# Mutating a minibinder against pyridoxine 5'-phosphate synthase

The starting design was a 63-residue, four-helix minibinder set against a mostly helical patch of pyridoxine 5'-phosphate synthase from Bdellovibrio bacteriovorus. Every structure and binding outcome here was computed, not measured.

Target sequence: MKHKIRLGVNVDHVATLRQVRGGTTAYPNLLDMVKKSVKGGAEQITIHLREDRRHIQLEDLKVLSKHCSVPLNLEMAATSQMVTYAKKYRPDWVCFVPEKRAELTTEGGLDVKKGFKKMFPMVEKLQRIGIEISMFIEPSLEQVEASYEIGADAVEFHTGKWVMLKGARKAAEWKRLCDAAEWAHYLGLNVHAGHGLDYEHSKLINKLPHLQEVNIGHSLVCYALEHGMEESVRKMRKILK

Starting binder: MTEDQLRFAFILELAEGKRRGKVAEVIEAARGNETKERWARLFQRAASRHPLDELEAFSRRFV

The predicted pose of the binder on its target:
Amino acid sequence: MKHKIRLGVNVDHVATLRQVRGGTTAYPNLLDMVKKSVKGGAEQITIHLREDRRHIQLEDLKVLSKHCSVPLNLEMAATSQMVTYAKKYRPDWVCFVPEKRAELTTEGGLDVKKGFKKMFPMVEKLQRIGIEISMFIEPSLEQVEASYEIGADAVEFHTGKWVMLKGARKAAEWKRLCDAAEWAHYLGLNVHAGHGLDYEHSKLINKLPHLQEVNIGHSLVCYALEHGMEESVRKMRKILK
Amino acid sequence: MTEDQLRFAFILELAEGKRRGKVAEVIEAARGNETKERWARLFQRAASRHPLDELEAFSRRFV
Repeated sequence: MKHKIRLGVNVDHVATLRQVRGGTTAYPNLLDMVKKSVKGGAEQITIHLREDRRHIQLEDLKVLSKHCSVPLNLEMAATSQMVTYAKKYRPDWVCFVPEKRAELTTEGGLDVKKGFKKMFPMVEKLQRIGIEISMFIEPSLEQVEASYEIGADAVEFHTGKWVMLKGARKAAEWKRLCDAAEWAHYLGLNVHAGHGLDYEHSKLINKLPHLQEVNIGHSLVCYALEHGMEESVRKMRKILK
Repeated sequence: MTEDQLRFAFILELAEGKRRGKVAEVIEAARGNETKERWARLFQRAASRHPLDELEAFSRRFV
């Protein structure tokens, strides 16, 4: 059965646990957890290769580029080094994310407008070799427009503010998400969402207009500590449309 | 007016121009205004792919 919303599973925090003792152990095994995620219904695997290698290591990208049975989404900073890795290992998607304060908007997404000149040739280079591009942005119309103009295939809206807010401010942020999603759709961008989503908020994110993909990590890994990765992902797949 | 209000007010002006067959006149009147020229390109993108009445309804939510 084809689902309306693609489930991307971010496995960074599996690697966080592996790395917490200085990389001296092989467990938890990242590829094994990826395989269990796919068995549970993950339709994409997401990893963030940080410049500081806090969790995902270059070897993980290499292994998953060869052995991941679903599309691979690489979150990365917009740097020449990361573009070189993406060209070498050929993930299906690259998601540009901020890693430095200067790369952020006030709400924690990538400032595509500010970084436009630097990122434009990177987007072109990666798309030329068949890699699809998303921009991890706050749900602002300005950043949606910049993402369209830079030639991205999708935007991924930062949902963290919405998840944390309550009451009228949460409702206002939801309206911002909906308006940004609709504008992205009018401009021909695919609409993705991620950051901070849990099982309860995923019930609600189903109602975001034009939503095609979510990327969810931390809550799934936390649930998996008690129930296993396959069951954690299966539960989420049943919640998402 | 906020930037969002100004954008969609101008998009509504472009949509009215398109309904009257005069969108080129609205665009020409904006010549030299880089912001309006950019918004006109965004309008043309959106209007080429979507029903004008839906775009107008969306735009009215901001003005």

Binder helix 1 laid F8 and I11 against target W183 and paired R7 with target E145. Helix 3 covered target Y148, E149 and L187, while the following loop and helix 4 gathered around target Y186. Residues numbered above 63 always belong to the target, and all mutations were in the binder. Each variant was made from, and compared with, the best design so far, called the template.

## F58→N and R61→N

F58→N with R61→N: probable large impairment of binding. F58 had rested against target D179, E182, W183 and Y186, whereas N58 reached only Y186. N61 gave up the salt bridges to D179 and E182. Losing either the aromatic surface or the charge pairing could explain the drop.

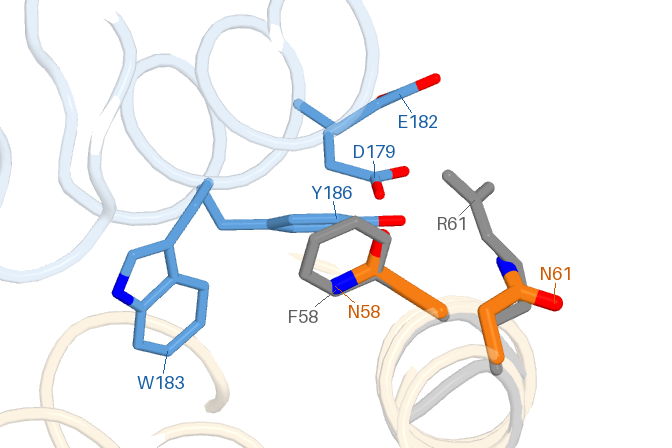
F58→N and R61→N beside target D179, E182, W183 and Y186, with old side chains gray, new ones orange and target residues blue. These views use one predicted model apiece and draw its polar contacts as dashes; some don't hold up in repeat predictions, and the text doesn't count them.

## R38→Y and H50→V

The sequence containing R38→Y and H50→V was predicted to bind about as tightly as the template. Y38 still touched target E149, without arginine's salt bridges to E145 and E149. V50 lost the hydrogen bonds to the backbone of H185 and Y186, but binder R49 took them over, perhaps compensating.

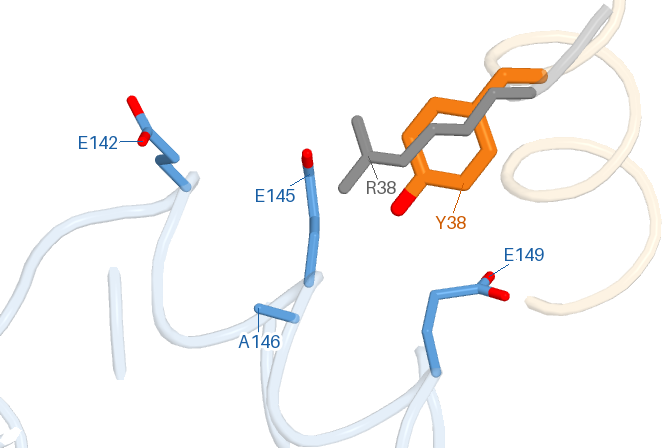
R38→Y beside target E142, E145, A146 and E149.

## L42→V and H50→M

With L42→V and H50→M, binding was likely to be comparable. Valine kept the site hydrophobic, exchanging target Y148 for W183 while holding E145 and L187. M50 leaned on Y186 without histidine's hydrogen bonds, and binder R49 again bonded to the H185 backbone.

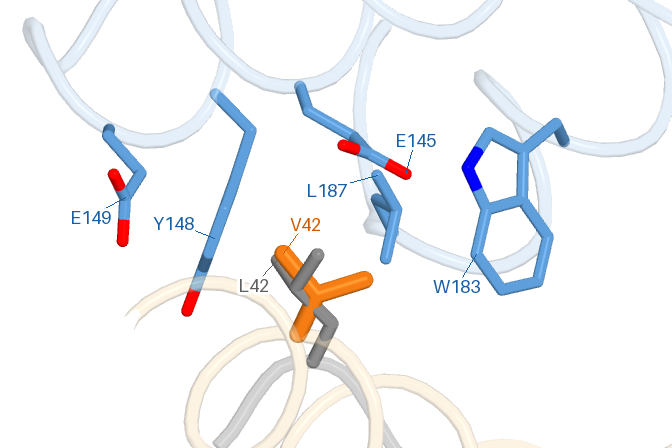
L42→V among target E145, Y148, W183 and L187.

## R45→Q and E54→W

R45→Q with E54→W: probable impairment. R45 had lain against target Y148 and L187 and hydrogen-bonded to the L187 backbone; here Q45 only grazed Y148. W54 replaced a backbone hydrogen bond to Y186 with packing, and binder R38 lost its bridge to E145. Neither mutation could be blamed alone.

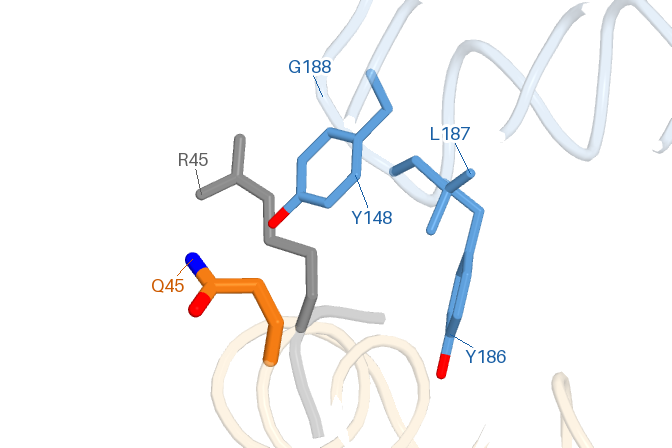
R45→Q near target Y148, Y186, L187 and G188.

## W39→Y and L42→K

The sequence containing W39→Y and L42→K was predicted to bind far more loosely. Position 39 hardly met the target with either ring. K42 gained a salt bridge to target E149, but binder R38 lost its bridge to E145. Placing a charge against W183 and L187 may have cost more than the new pairing returned.

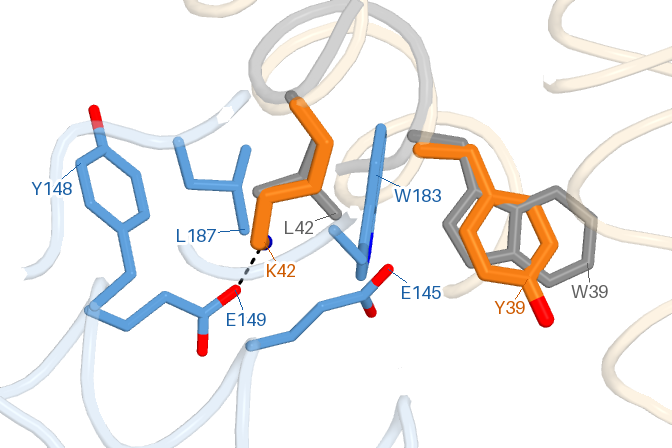
L42→K and W39→Y beside target E145, Y148, E149, W183 and L187.

## D4→V, E54→F, R61→K and F62→H

With D4→V, E54→F, R61→K and F62→H, binding was likely to be far poorer. The old residues had supplied packing on target L141, a backbone hydrogen bond to Y186 and salt bridges to D179 and E182. The variant could not be placed reliably, so its contacts were unknown.

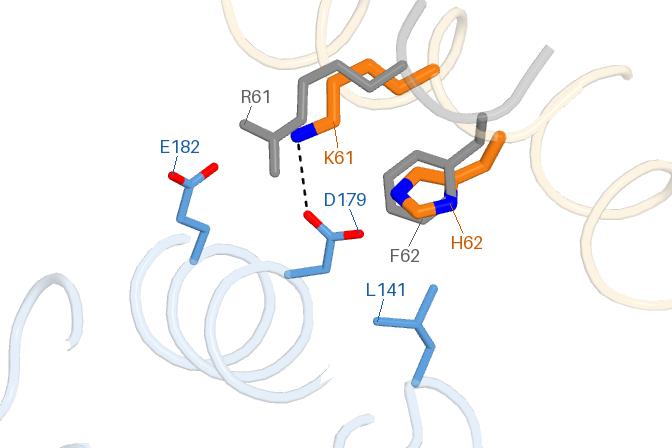
R61→K and F62→H near target L141, D179 and E182.

## R38→N and F58→Y

R38→N with F58→Y: probable large impairment. Neutral asparagine could not reproduce the salt bridges to target E145 and E149, and tyrosine added a hydroxyl to a ring nestled against W183 and Y186. The modelled pose was too uncertain to show what either did.

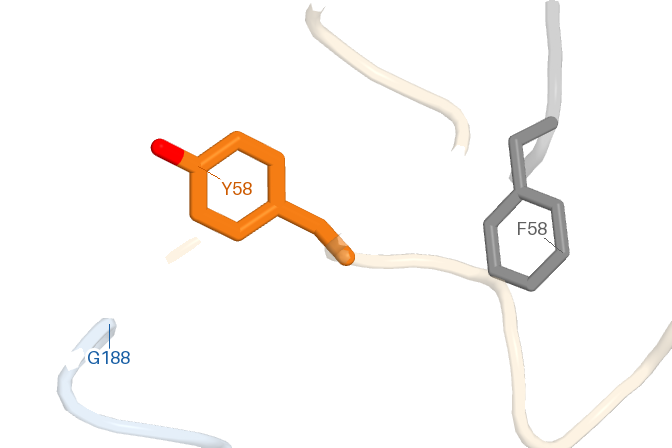
F58→Y near target G188, with the old binder overlaid on the new pose.

## R49→Q and E54→D

The sequence containing R49→Q and E54→D was predicted to bind more tightly, and it became the template. R49 had only brushed target Y186 and G188, and Q49 made no lasting contact. D54 kept the backbone hydrogen bond to Y186. The contacts did not explain the gain.

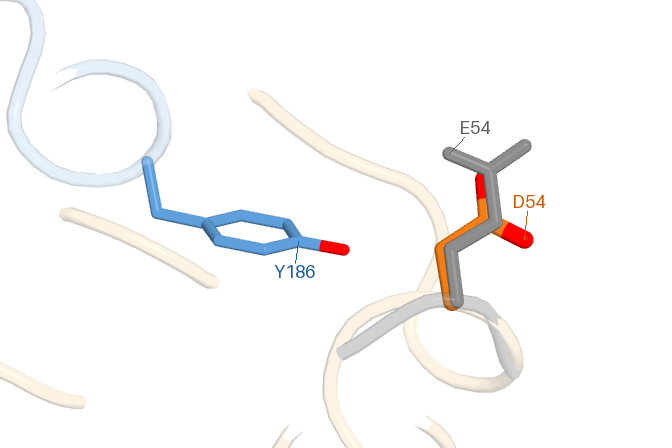
E54→D beside target Y186.

## A46→Y and F62→R

With A46→Y and F62→R, binding was likely to be far poorer, and no dependable pose emerged. A46 had sat against target Y186, and F62 against L141 and D179. Crowding at Y186, or a charge beside hydrophobic L141, may have been responsible.

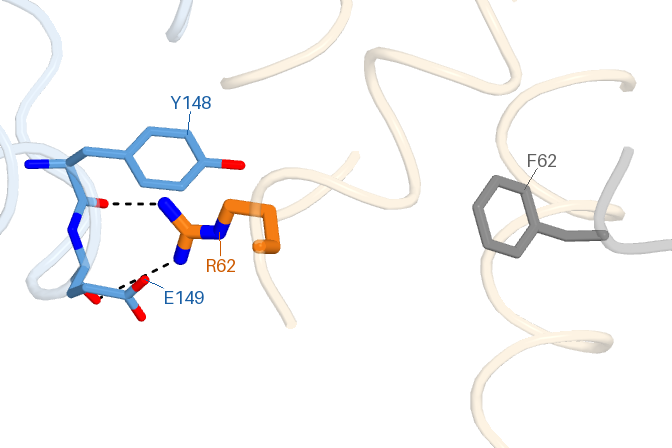
F62→R near target Y148 and E149, with the old binder overlaid on the new pose.

## D54→E and L55→I

D54→E with L55→I: probably a wash. E54 touched target Y186 without the backbone hydrogen bond, and I55 drew back from that ring. Binder H50 also lost its bond to the Y186 backbone, suggesting some tolerance around this residue.

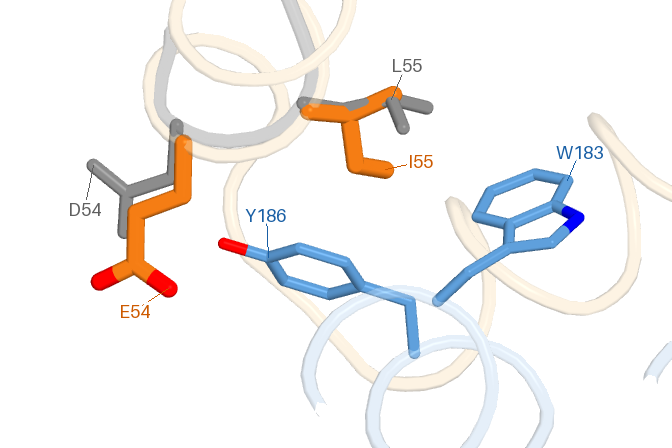
D54→E and L55→I near target W183 and Y186.

## K18→A and R45→Q

The sequence containing K18→A and R45→Q was predicted to bind more tightly, and both mutations were kept. This time Q45 preserved arginine's packing and its bond to the target L187 backbone, while adding a hydrogen bond to Y148. That bond plausibly helped, though it had been absent in the earlier background with W54. Position 18 lay off the interface, but its contribution was not isolated.

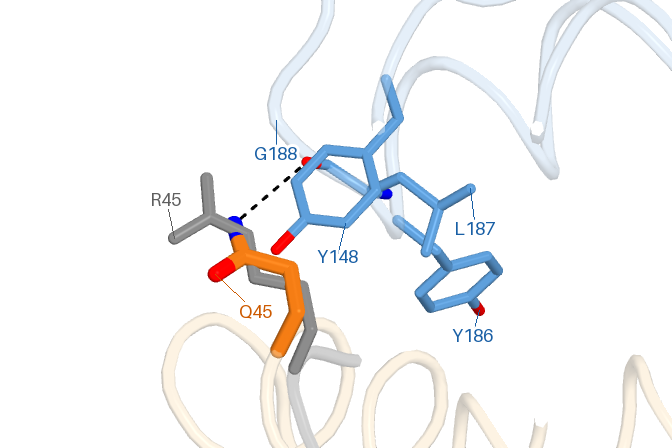
R45→Q beside target Y148, Y186, L187 and G188.

## K22→E and L55→I

With K22→E and L55→I, binding was likely to be comparable. The charge reversal on helix 2 made no stable target contact. I55 left target Y186, and binder H50 lost its bonds to the H185 and Y186 backbone, at no evident net cost.

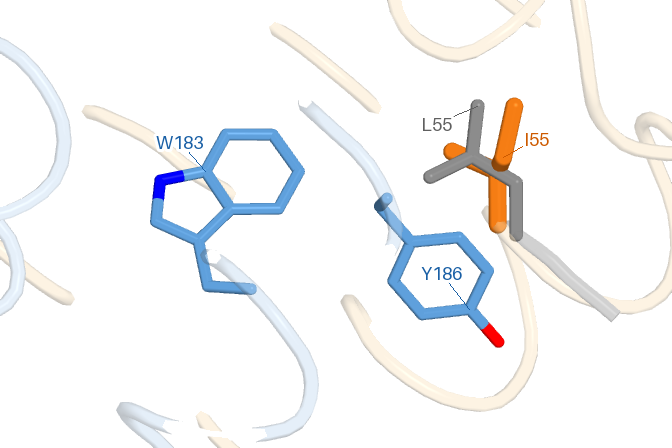
L55→I near target W183 and Y186.

## G17→A, R31→A, Q45→R and S59→I

G17→A, R31→A, Q45→R and S59→I together: probably a wash. Only position 45 touched the target, where arginine gave up the hydrogen bond to Y148 but retained the other contacts. Either that loss was small or the other mutations offset it.

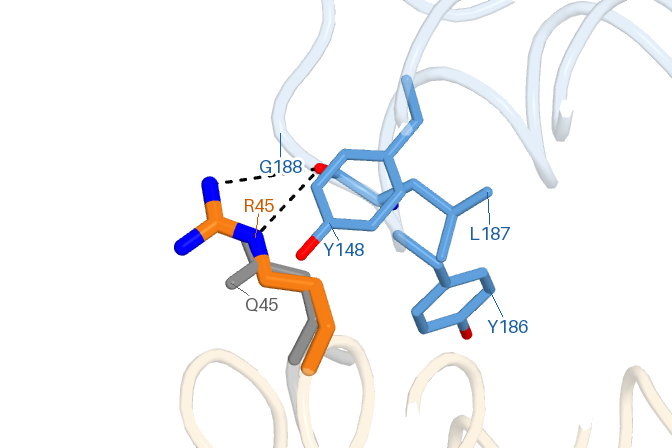
Q45→R beside target Y148, Y186, L187 and G188.

## L42→R and H50→L

The sequence containing L42→R and H50→L was predicted to bind far more loosely, with no trustworthy placement. L42 had nestled among target E145, Y148, W183 and L187, and H50 had bonded to the H185 and Y186 backbone. Since hydrophobic replacements at 50 had been tolerated, the charge at 42 was the likelier cause.

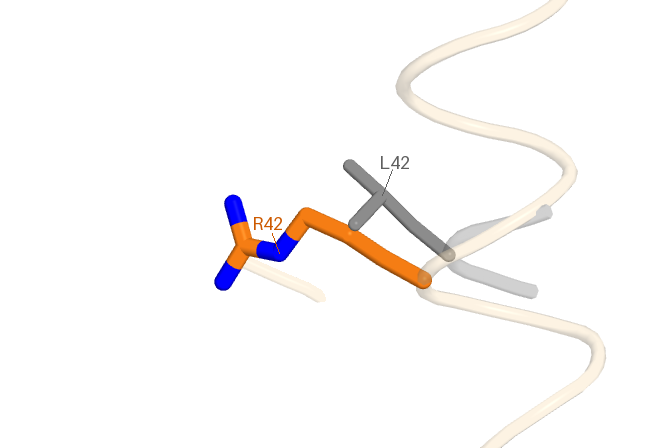
L42→R, with the old binder overlaid on the new pose.

## L6→K, V23→L, E25→D and L55→I

With L6→K, V23→L, E25→D and L55→I, binding was likely to be slightly better, and all four entered the template. The first three lay away from the target, and I55 only skimmed Y186, where leucine had packed. Binder E3 no longer sat near target E142, possibly easing repulsion, but the contacts offered no firm explanation.

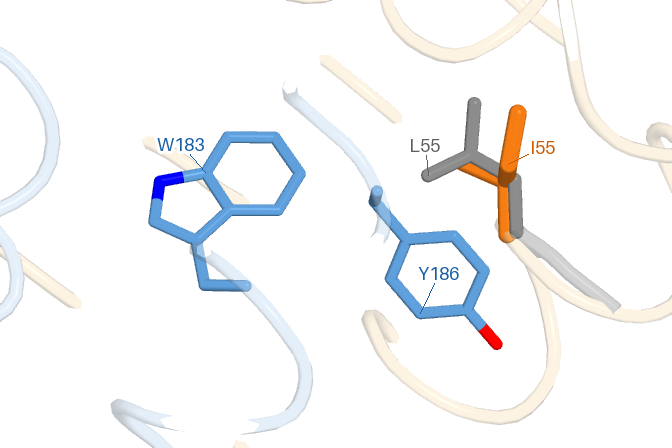
L55→I beside target W183 and Y186.

## A30→G and L42→A

A30→G with L42→A: probably a wash. Position 30 was outside the interface. A42 touched target W183 in place of E145, Y148 and L187, and binder R38 lost its hold on E149. Leucine's full bulk therefore seemed dispensable.

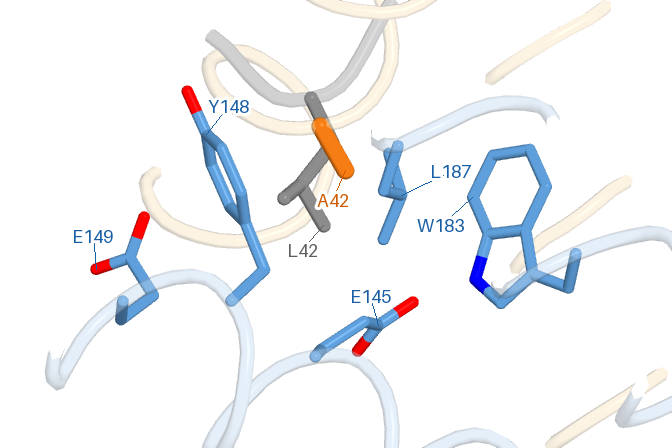
L42→A among target E145, Y148, W183 and L187.

## K6→E, A18→K, E34→A and Q45→R

The sequence containing K6→E, A18→K, E34→A and Q45→R was predicted to bind more loosely. R45 again lacked the hydrogen bond to target Y148, and binder E3 returned near E142. The other mutated positions made no stable contact. The result fit a benefit from A18 and Q45 together, without separating the four changes.

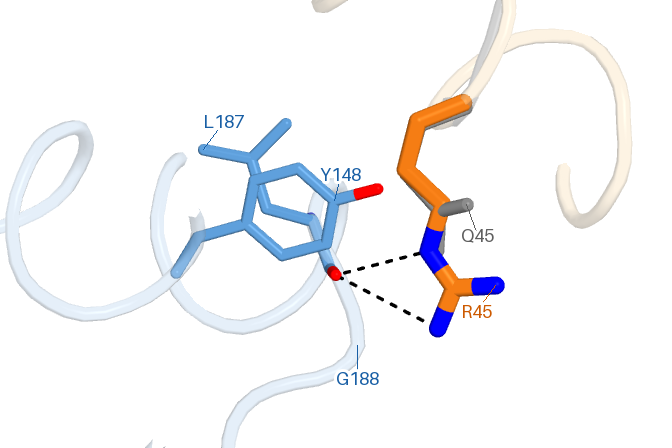
Q45→R near target Y148, L187 and G188.

## Q45→I and F58→Y

With Q45→I and F58→Y, binding was likely to be comparable. I45 kept the packing on target Y148 and L187 but lost the hydrogen bonds. Y58 stayed against E182, W183 and Y186 and bonded to the D179 backbone, perhaps compensating. Its tolerance here cast suspicion on R38→N in the earlier pairing, although the templates differed.

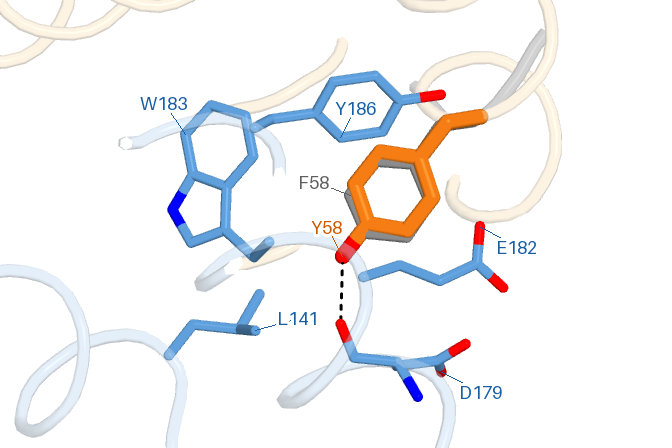
F58→Y among target D179, E182, W183 and Y186.

## The final design and what the target favored

The best design carried L6→K, K18→A, V23→L, E25→D, R45→Q, R49→Q, E54→D and L55→I. Its interface was modelled with confidence, and it was predicted to bind far better than the start.

Final binder: MTEDQKRFAFILELAEGARRGKLADVIEAARGNETKERWARLFQQAASQHPLDDIEAFSRRFV

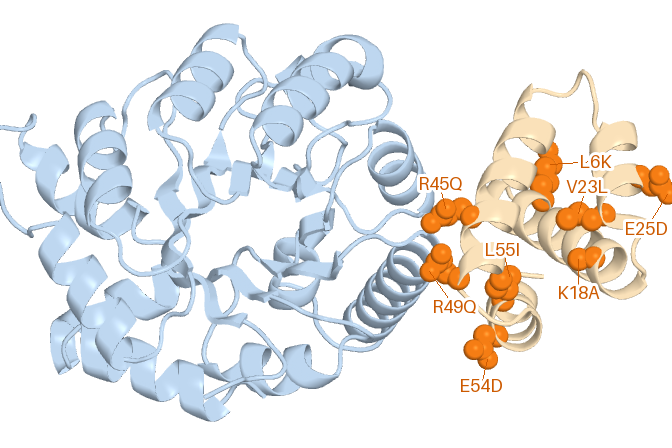
The final complex, with the target pale blue, the binder pale orange and side chains that differ from the start as orange spheres.

The predictions favored a hydrophobic center over target L141, W183, Y186 and L187. The binder supplied it with F8, I11, A46 and F62, an aromatic ring at 58, and a nonpolar residue at 42, where leucine, valine and alanine all served. Around it, binder R7, R38 and R61 paired with target E145, E149, D179 and E182, although tyrosine was tolerated at 38 and positions 7, 8 and 11 were never varied. The best designs had aspartate at 54 and glutamine at 45, whose bond to target Y148 depended on context. Positions 50 and 55 were more forgiving.

The predictions disfavored a positive charge at 42. They also went against variants with bulky aromatics at 46 or 54, asparagine at 38 or 58, or replacements of R61 or F62, though each of these came with other mutations.